Target, a cytoplasmic protein from unclassified Deltaproteobacteria: MMDEQPDNLEFKIDRSNLYSEESFSDLKTGTIKRLTPVKADGSMDKSRKTIFVGHTSILTPNGPLPIQNNIPAKDLQQAIKKFPEVMQLAMDQLIEEVKRYQEQEQGRIQKADSGLIIPGR

Starting design, a 65-residue minibinder: SEEELAAFLRTYLEVLAAKLRALEEAEARGEGSEEEARRRRFRAFQVRERMRSTEAYLRRYDASQ

The predicted pose of the binder on its target:
């Protein structure tokens, strides 16, 4: 049995960057994941801060489009309060990033044929 | 339109791939403090997750065509 895979797929878990993950869902609007830093033996790593990540979906004609973003919060209550603002920001940033990329490409290659319609405000 | 959204998301995958490449290059060079490297690795994880979900959406769209 070979110790290395020819396809260069590496499944090595980074022992210095491990988190315990809890999911909190209202089964409707979204999910907040709380990532608590842990050491390789599973005990709490007090040298790193807890991270909150918000998850939601945007309804589209072709089904749901998942959106996620970090929620800067000290606890779950604060993460819940910030969730709507943070998820809206994530959507706005996604749209702006694609718009900027398209303008860059159009500006370099084609300046007369900008026919794409970008979803947004 | 669904077609415009799919095209938008294909472009978004290109943006995400570029972000991931930049993060992986910084990791290979060992840039930043240990804390900065941890944040970089978390961001790379998030970019990979976003790429997976976007690809899954596009696969559903392609199958519906």
């Amino acid at each position: 049995m070979m110790d290395e895979q020819p396809d260069n797929l590496e499944f090595k878990i980074d022992r210095s960057n491990l988190y315990s993950e809890e999911s909190f869902s209202d089964l409707k609007t979204g999910t907040i994941k709380r990532l608590t830093p842990v050491k390789a033996d599973g005990s709490m790593d007090k040298s790193r801060k807890t991270i909150f990540v918000g998850h939601t979906s945007i309804l589209t004609p072709n089904g749901p489009l998942p959106i996620q973003n970090n929620i800067p919060a000290k606890d779950l209550q604060q993460a819940i309060k910030k969730f709507p603002e943070v998820m809206q920001l994530a959507m706005d940033q996604l749209i702006e990033e694609v718009k900027r990329y398209q303008e860059q490409e159009q500006g370099r290659i084609q300046k007369a044929d900008s026919g794409l319609i970008i979803p947004g405000r | 339109s669904e077609e415009e959204l799919a095209a938008f998301l294909r472009t978004y995958l290109e943006v995400l791939a570029a972000k991931l490449r930049a993060l992986e290059e910084a990791e290979a060079r060992g840039e930043g403090s240990e804390e900065e490297a941890r944040r970089r690795r978390f961001r790379a994880f998030q970019v990979r997750e976003r790429m997976r979900s976007t690809e899954a959406y596009l696969r559903r769209y392609d199958a519906s065509q």

The binder meets the target with two helices. Helix 1 lies against a target helix bearing L94, I95, E97, V98 and Y101. Helix 2 runs past the target's strand residues I51 and P64 to N70, and reaches the loop around T60 and N62. Every structure and outcome here comes from computer prediction, and none was measured in a lab.

Step 1. Can I order L5T/R41L without worrying about losing binding?

Result: No, binding is predicted to drop. The binder's L5 only grazes target T60, and its R41 only grazes target D14 and N17. The mutations remove a hydrophobic side chain from one helix and a charge from the other. The variant cannot be placed reliably on the target, and such faint starting contacts do not explain why.

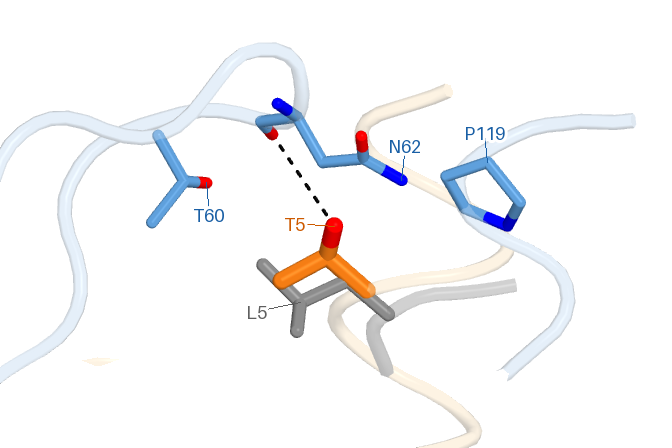
L5T near target T60, N62 and P119, with the old side chain gray, the new one orange and target residues blue. Only one of the repeated predictions is pictured each time, with dashes for its possible hydrogen bonds; the text counts only contacts that most of the models share.

Step 2. Might you tell me whether Q46N/R50V makes this a weaker binder?

Result: Yes, a weaker one, by prediction. The binder's Q46 hydrogen bonds to target N70 and makes a backbone hydrogen bond with Q68, while its R50 rests on target I67 and bonds to the Q68 backbone. Asparagine has less reach than glutamine, and valine's side chain cannot hydrogen bond. Either could loosen the hold on this strand, though the variant's position is too uncertain to tell.

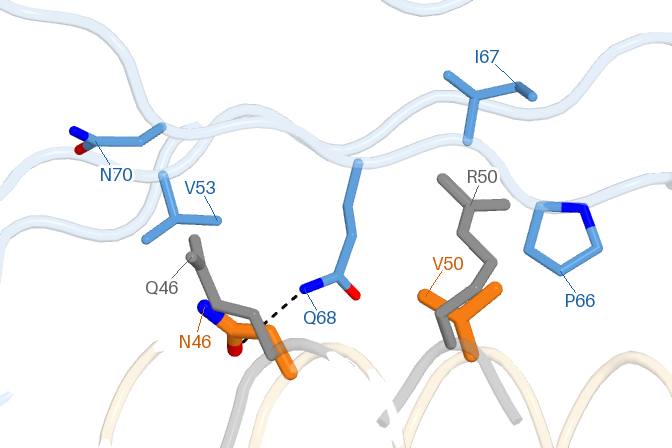
Q46N/R50V beside target P66, I67, Q68 and N70.

Step 3. Does R50N/T54I weaken the interaction with the target?

Result: No, the predicted interaction is essentially unaffected. The binder's N50 gives up arginine's contact with target I67 but hydrogen bonds to Q68. Position 54 has no lasting contact as threonine or isoleucine. Arginine therefore seems dispensable at 50, at least in this pairing. With nothing gained, the starting design remains the best design so far.

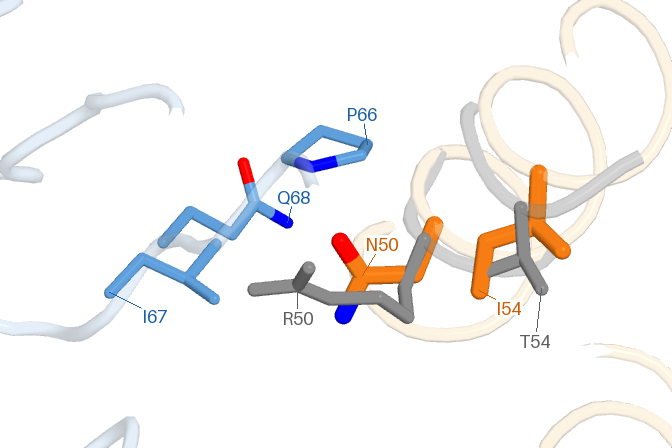
R50N/T54I beside target P66, I67 and Q68.

Step 4. I'm planning to introduce L5E/F42N. What happens to binding?

Result: Predicted binding decreases. The binder's F42 lies against target I51, a hydrophobic pairing that small, polar asparagine would struggle to replace. L5E also puts a charge where leucine brushed target T60. No dependable arrangement of the complex emerges, and either mutation could be responsible.

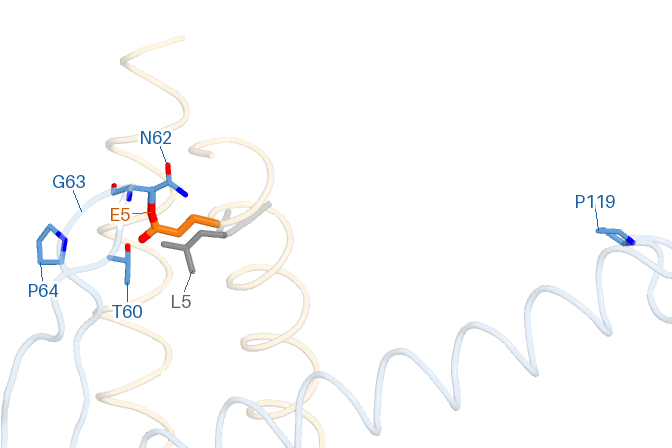
L5E near target T60, N62, G63 and P64.

Step 5. Weaker or stronger: the binder with Q46A/S64Q?

Result: Weaker, in the prediction. Alanine cannot make the side-chain hydrogen bond that the binder's Q46 offers target N70. Glutamine at binder position 64 may be too long to reproduce serine's bond to target N62. With the variant's placement unresolved, both explanations are inferences.

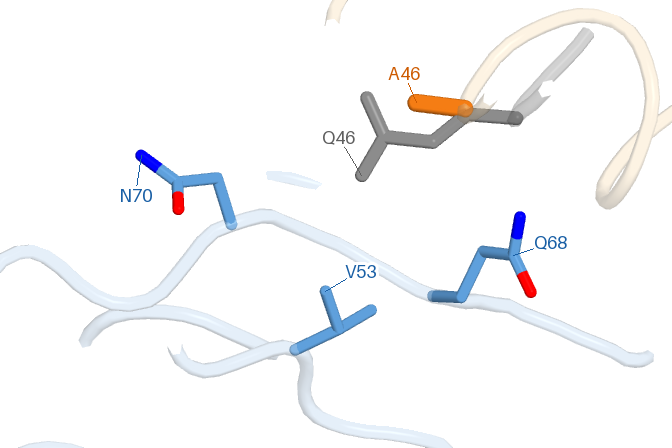
Q46A opposite target V53, Q68 and N70.

Step 6. Does E14T/R38F compromise recognition of the target?

Result: Yes, predicted recognition is severely compromised. The binder's E14 both leans on target Y101 and hydrogen bonds to it. Threonine is shorter and less comfortable in a helix. The binder's R38 lies against target R48 despite their like charges, so phenylalanine would remove a repulsion, but also puts a rigid ring in a polar spot. The pair leaves no trustworthy picture of the complex.

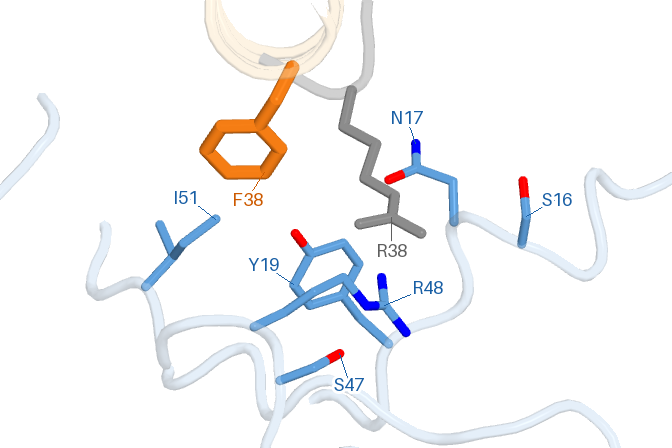
R38F among target S16, N17, Y19, R48 and I51.

Step 7. Can I order E14D/F42V and expect to keep binding?

Result: No, predicted binding falls. Aspartate keeps the charge at binder position 14 but shortens its reach toward target Y101. Valine keeps position 42 hydrophobic but offers target I51 much less surface. The new contacts are uncertain, though the outcome suggests that matching chemical class is not enough at one or both positions.

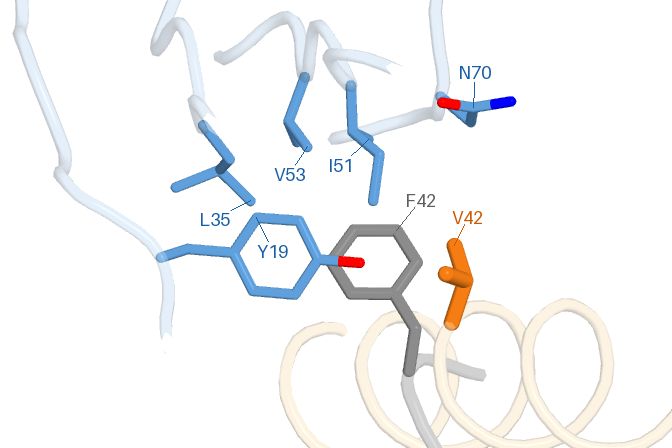
F42V facing target L35, I51 and V53.

Step 8. I was wondering, does F42M/S64T make this a weaker binder?

Result: Yes, it is expected to be weaker. Methionine is large and hydrophobic, yet lacks the flat ring that the binder's F42 sets against target I51. Threonine retains the hydroxyl that binder S64 presents to target N62, but adds a branch. Even these mild mutations leave the binding position in doubt, and their effects cannot be separated.

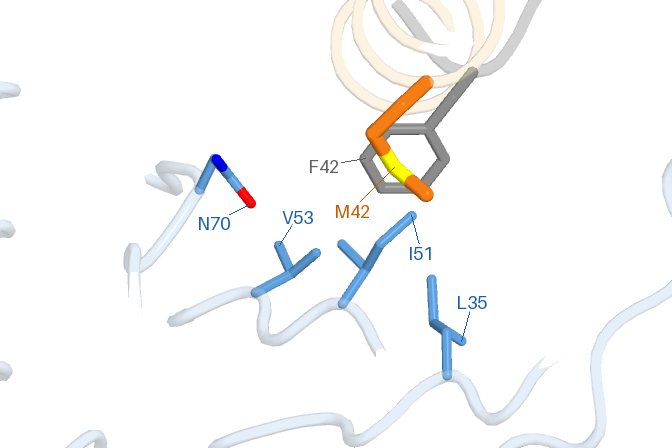
F42M facing target L35, I51 and V53.

Step 9. Does E14G/F42R weaken the interaction?

Result: Yes, the predicted interaction weakens greatly. Glycine removes the binder side chain that meets target Y101 and tends to destabilize helices. Arginine brings a charge toward hydrophobic target I51. The complex is again poorly defined. Every F42 replacement has now fared worse, which points to a need for the ring, although each came with a second mutation.

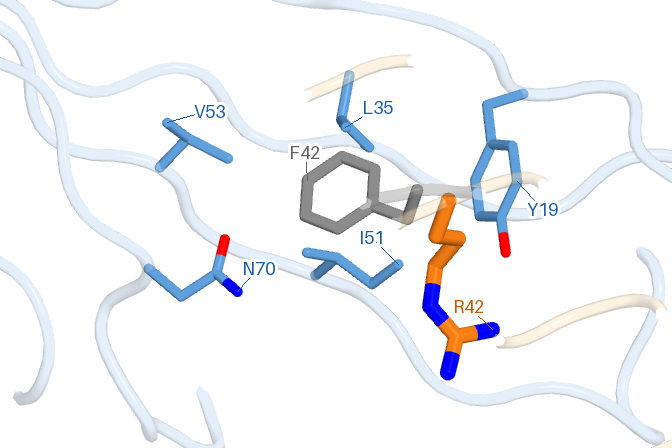
F42R near target Y19, L35, I51 and V53.

Step 10. Suppose I introduce E14L/S53D. What happens to binding?

Result: Predicted binding increases greatly, and this becomes the best design so far. The binder's L14 still lies on target Y101, without glutamate's hydrogen bond. Leucine favors helices and offers the ring more nonpolar surface than threonine, aspartate or glycine, which may be why it suits. The binder's D53 sits against target P66, as serine did. Elsewhere, binder E49 gains a hydrogen bond to target Q68, and binder Y57 a backbone hydrogen bond with target N62. The two mutations carry forward together, and neither can take the credit alone.

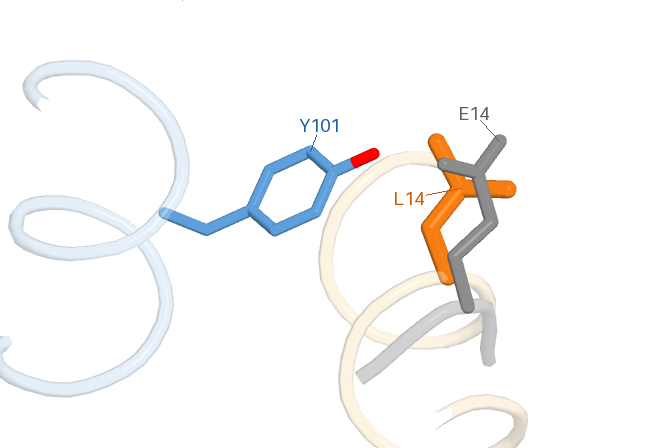
E14L against target Y101.

Step 11. Weaker or stronger: this binder with R38A/R41M?

Result: The prediction says weaker. The binder's R38 lies along target N17 and R48, and alanine keeps neither contact. M41 settles against target N17, whereas R41 skimmed target D14. The backbone bond between binder Y57 and target N62 also disappears. Relieving the like-charge pairing evidently does not make up for what is lost, perhaps arginine's long packing surface or its charge near D14.

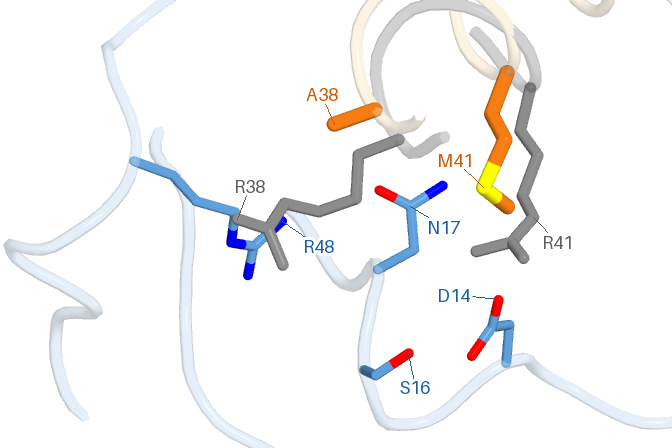
R38A/R41M beside target D14, N17 and R48.

Step 12. Does R41T/E49R compromise recognition?

Result: Yes, modelled recognition suffers. The binder's E49 hydrogen bonds to target Q68, while the oppositely charged R49 hardly reaches that residue. Binder T41 only brushes target N17, and binder Y57 again loses its backbone bond with target N62. Losing the Q68 bond is a plausible cause, but R41 has also been replaced.

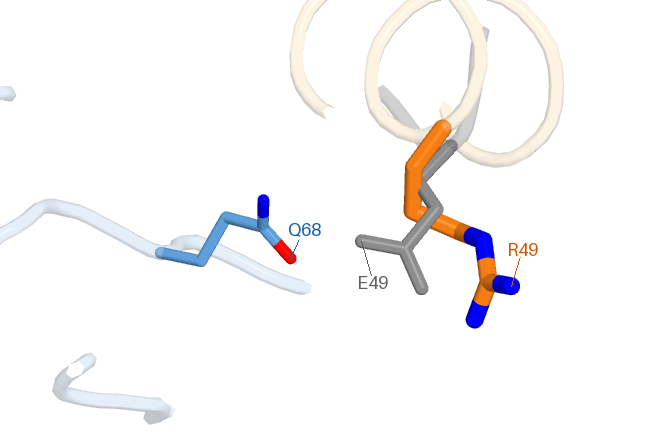
E49R beside target Q68.

Step 13. Can I order T11E/Q46E without risking binding?

Result: No, binding is expected to drop sharply. The binder's T11 nestles against target V98 and Y101, a largely nonpolar spot where a charge would be costly to bury. Q46E keeps glutamine's shape but removes its hydrogen bond donor, which the contact with target N70 may need. The variant has no reliable placement to confirm either idea.

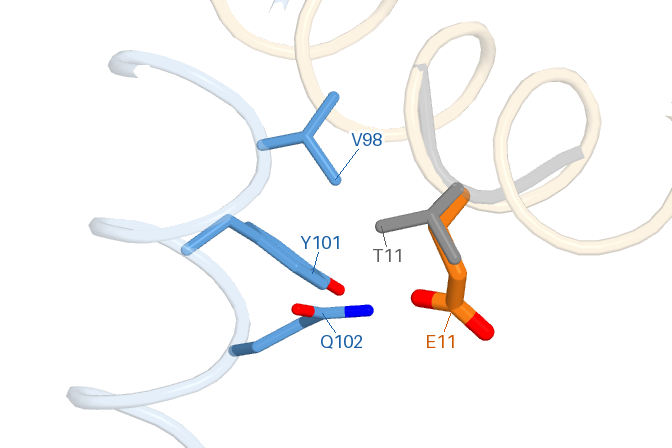
T11E, laid onto the earlier design's pose, near target V98, Y101 and Q102.

Step 14. Could you tell me if Y12H/R60G makes this a weaker binder?

Result: Yes, it is predicted to be much weaker. The binder's H12 still touches target L94 and V98, though with a smaller, more polar ring. Its R60 hydrogen bonds to the target backbone at N62 and P64, whereas glycine scarcely meets N62. Binder R50 gains packing on target Q68, but binder Y57 loses its backbone bond with N62. The missing arginine bonds are the most visible loss, although histidine may contribute.

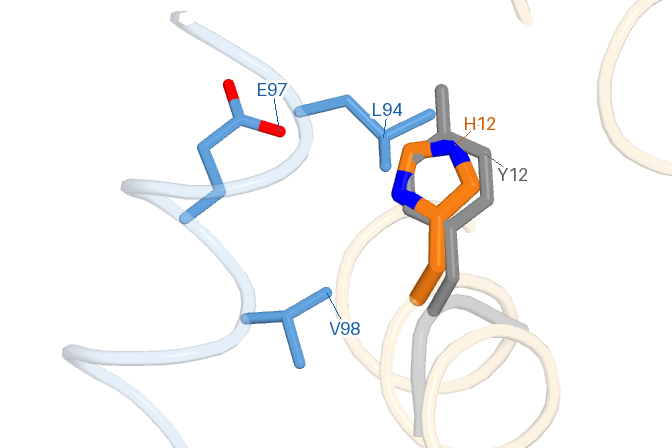
Y12H against target L94, E97 and V98.

Step 15. Does R50K/T54V weaken the interaction?

Result: No, the predicted interaction tightens, giving a new best design so far that keeps both mutations. In the step 10 design, binder R50 only skims target Q68 and N69. K50 packs against Q68, perhaps because its slimmer tip fits more easily. Binder V54, like threonine and isoleucine before it, makes no lasting target contact, so any contribution is probably indirect.

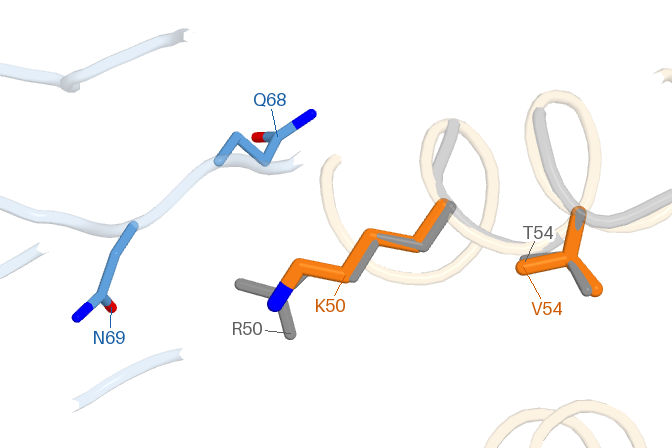
R50K/T54V near target Q68 and N69.

Step 16. I'm planning to introduce E2L/F8L. What happens to binding?

Result: Computed binding increases, and both mutations are kept. The binder's L2 retains glutamate's contact with target P61 and adds N62, plausibly because a nonpolar side chain suits the proline ring. Binder L8 touches target L94, I95 and V98 just as phenylalanine did, so this patch does not need an aromatic ring. Binder Y57 also gains packing on target P64. How the gain divides between the mutations is unknown.

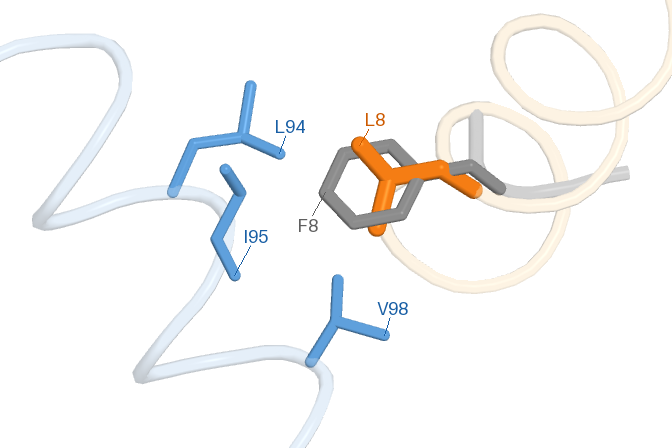
F8L against target L94, I95 and V98.

The best design overall carries E2L/F8L/E14L/R50K/S53D/T54V, and its confidently predicted interface is far better than the starting one.

Final design: SLEELAALLRTYLLVLAAKLRALEEAEARGEGSEEEARRRRFRAFQVREKMRDVEAYLRRYDASQ

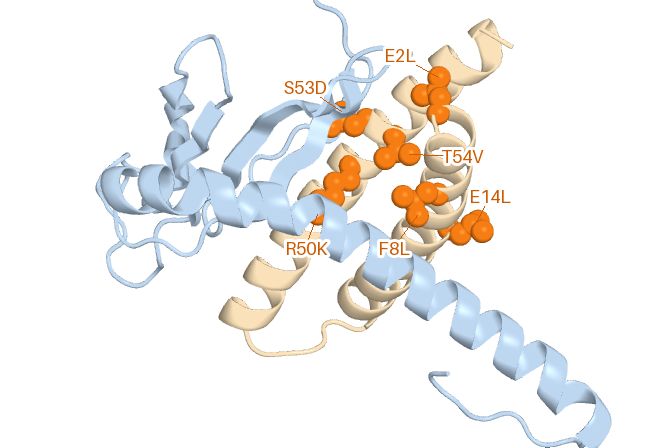
The whole final complex, with the target pale blue, the binder pale orange and side chains that differ from the start as orange spheres.

Against the target's helix, the predictions favor mostly hydrophobic binder side chains: L8 and Y12 on the patch around L94 and V98, an uncharged T11 against V98 and Y101, and L14 and V15 on Y101. Binder K19 adds a salt bridge to target E97, while binder L2 and L9 cover target P61 and L65.

On helix 2, they favor the binder's aromatic F42 against target L35 and I51, hydrogen bonds from Q46 and E49 to target N70 and Q68, K50 lying on Q68, and D53 on P66. Binder Y57 and R60 hold the target's T60 to P64 stretch through packing and hydrogen bonds. Binder R38 and R41 appear worth keeping, with R41 forming a salt bridge to target D14 in the final design.

The predictions disfavor replacing binder F42 or Q46, shortening position 14, adding charge at 11, reversing it at 49, making 5 polar, and giving up Y12 with R60. Since all mutations came in pairs, each preference is an inference about its position.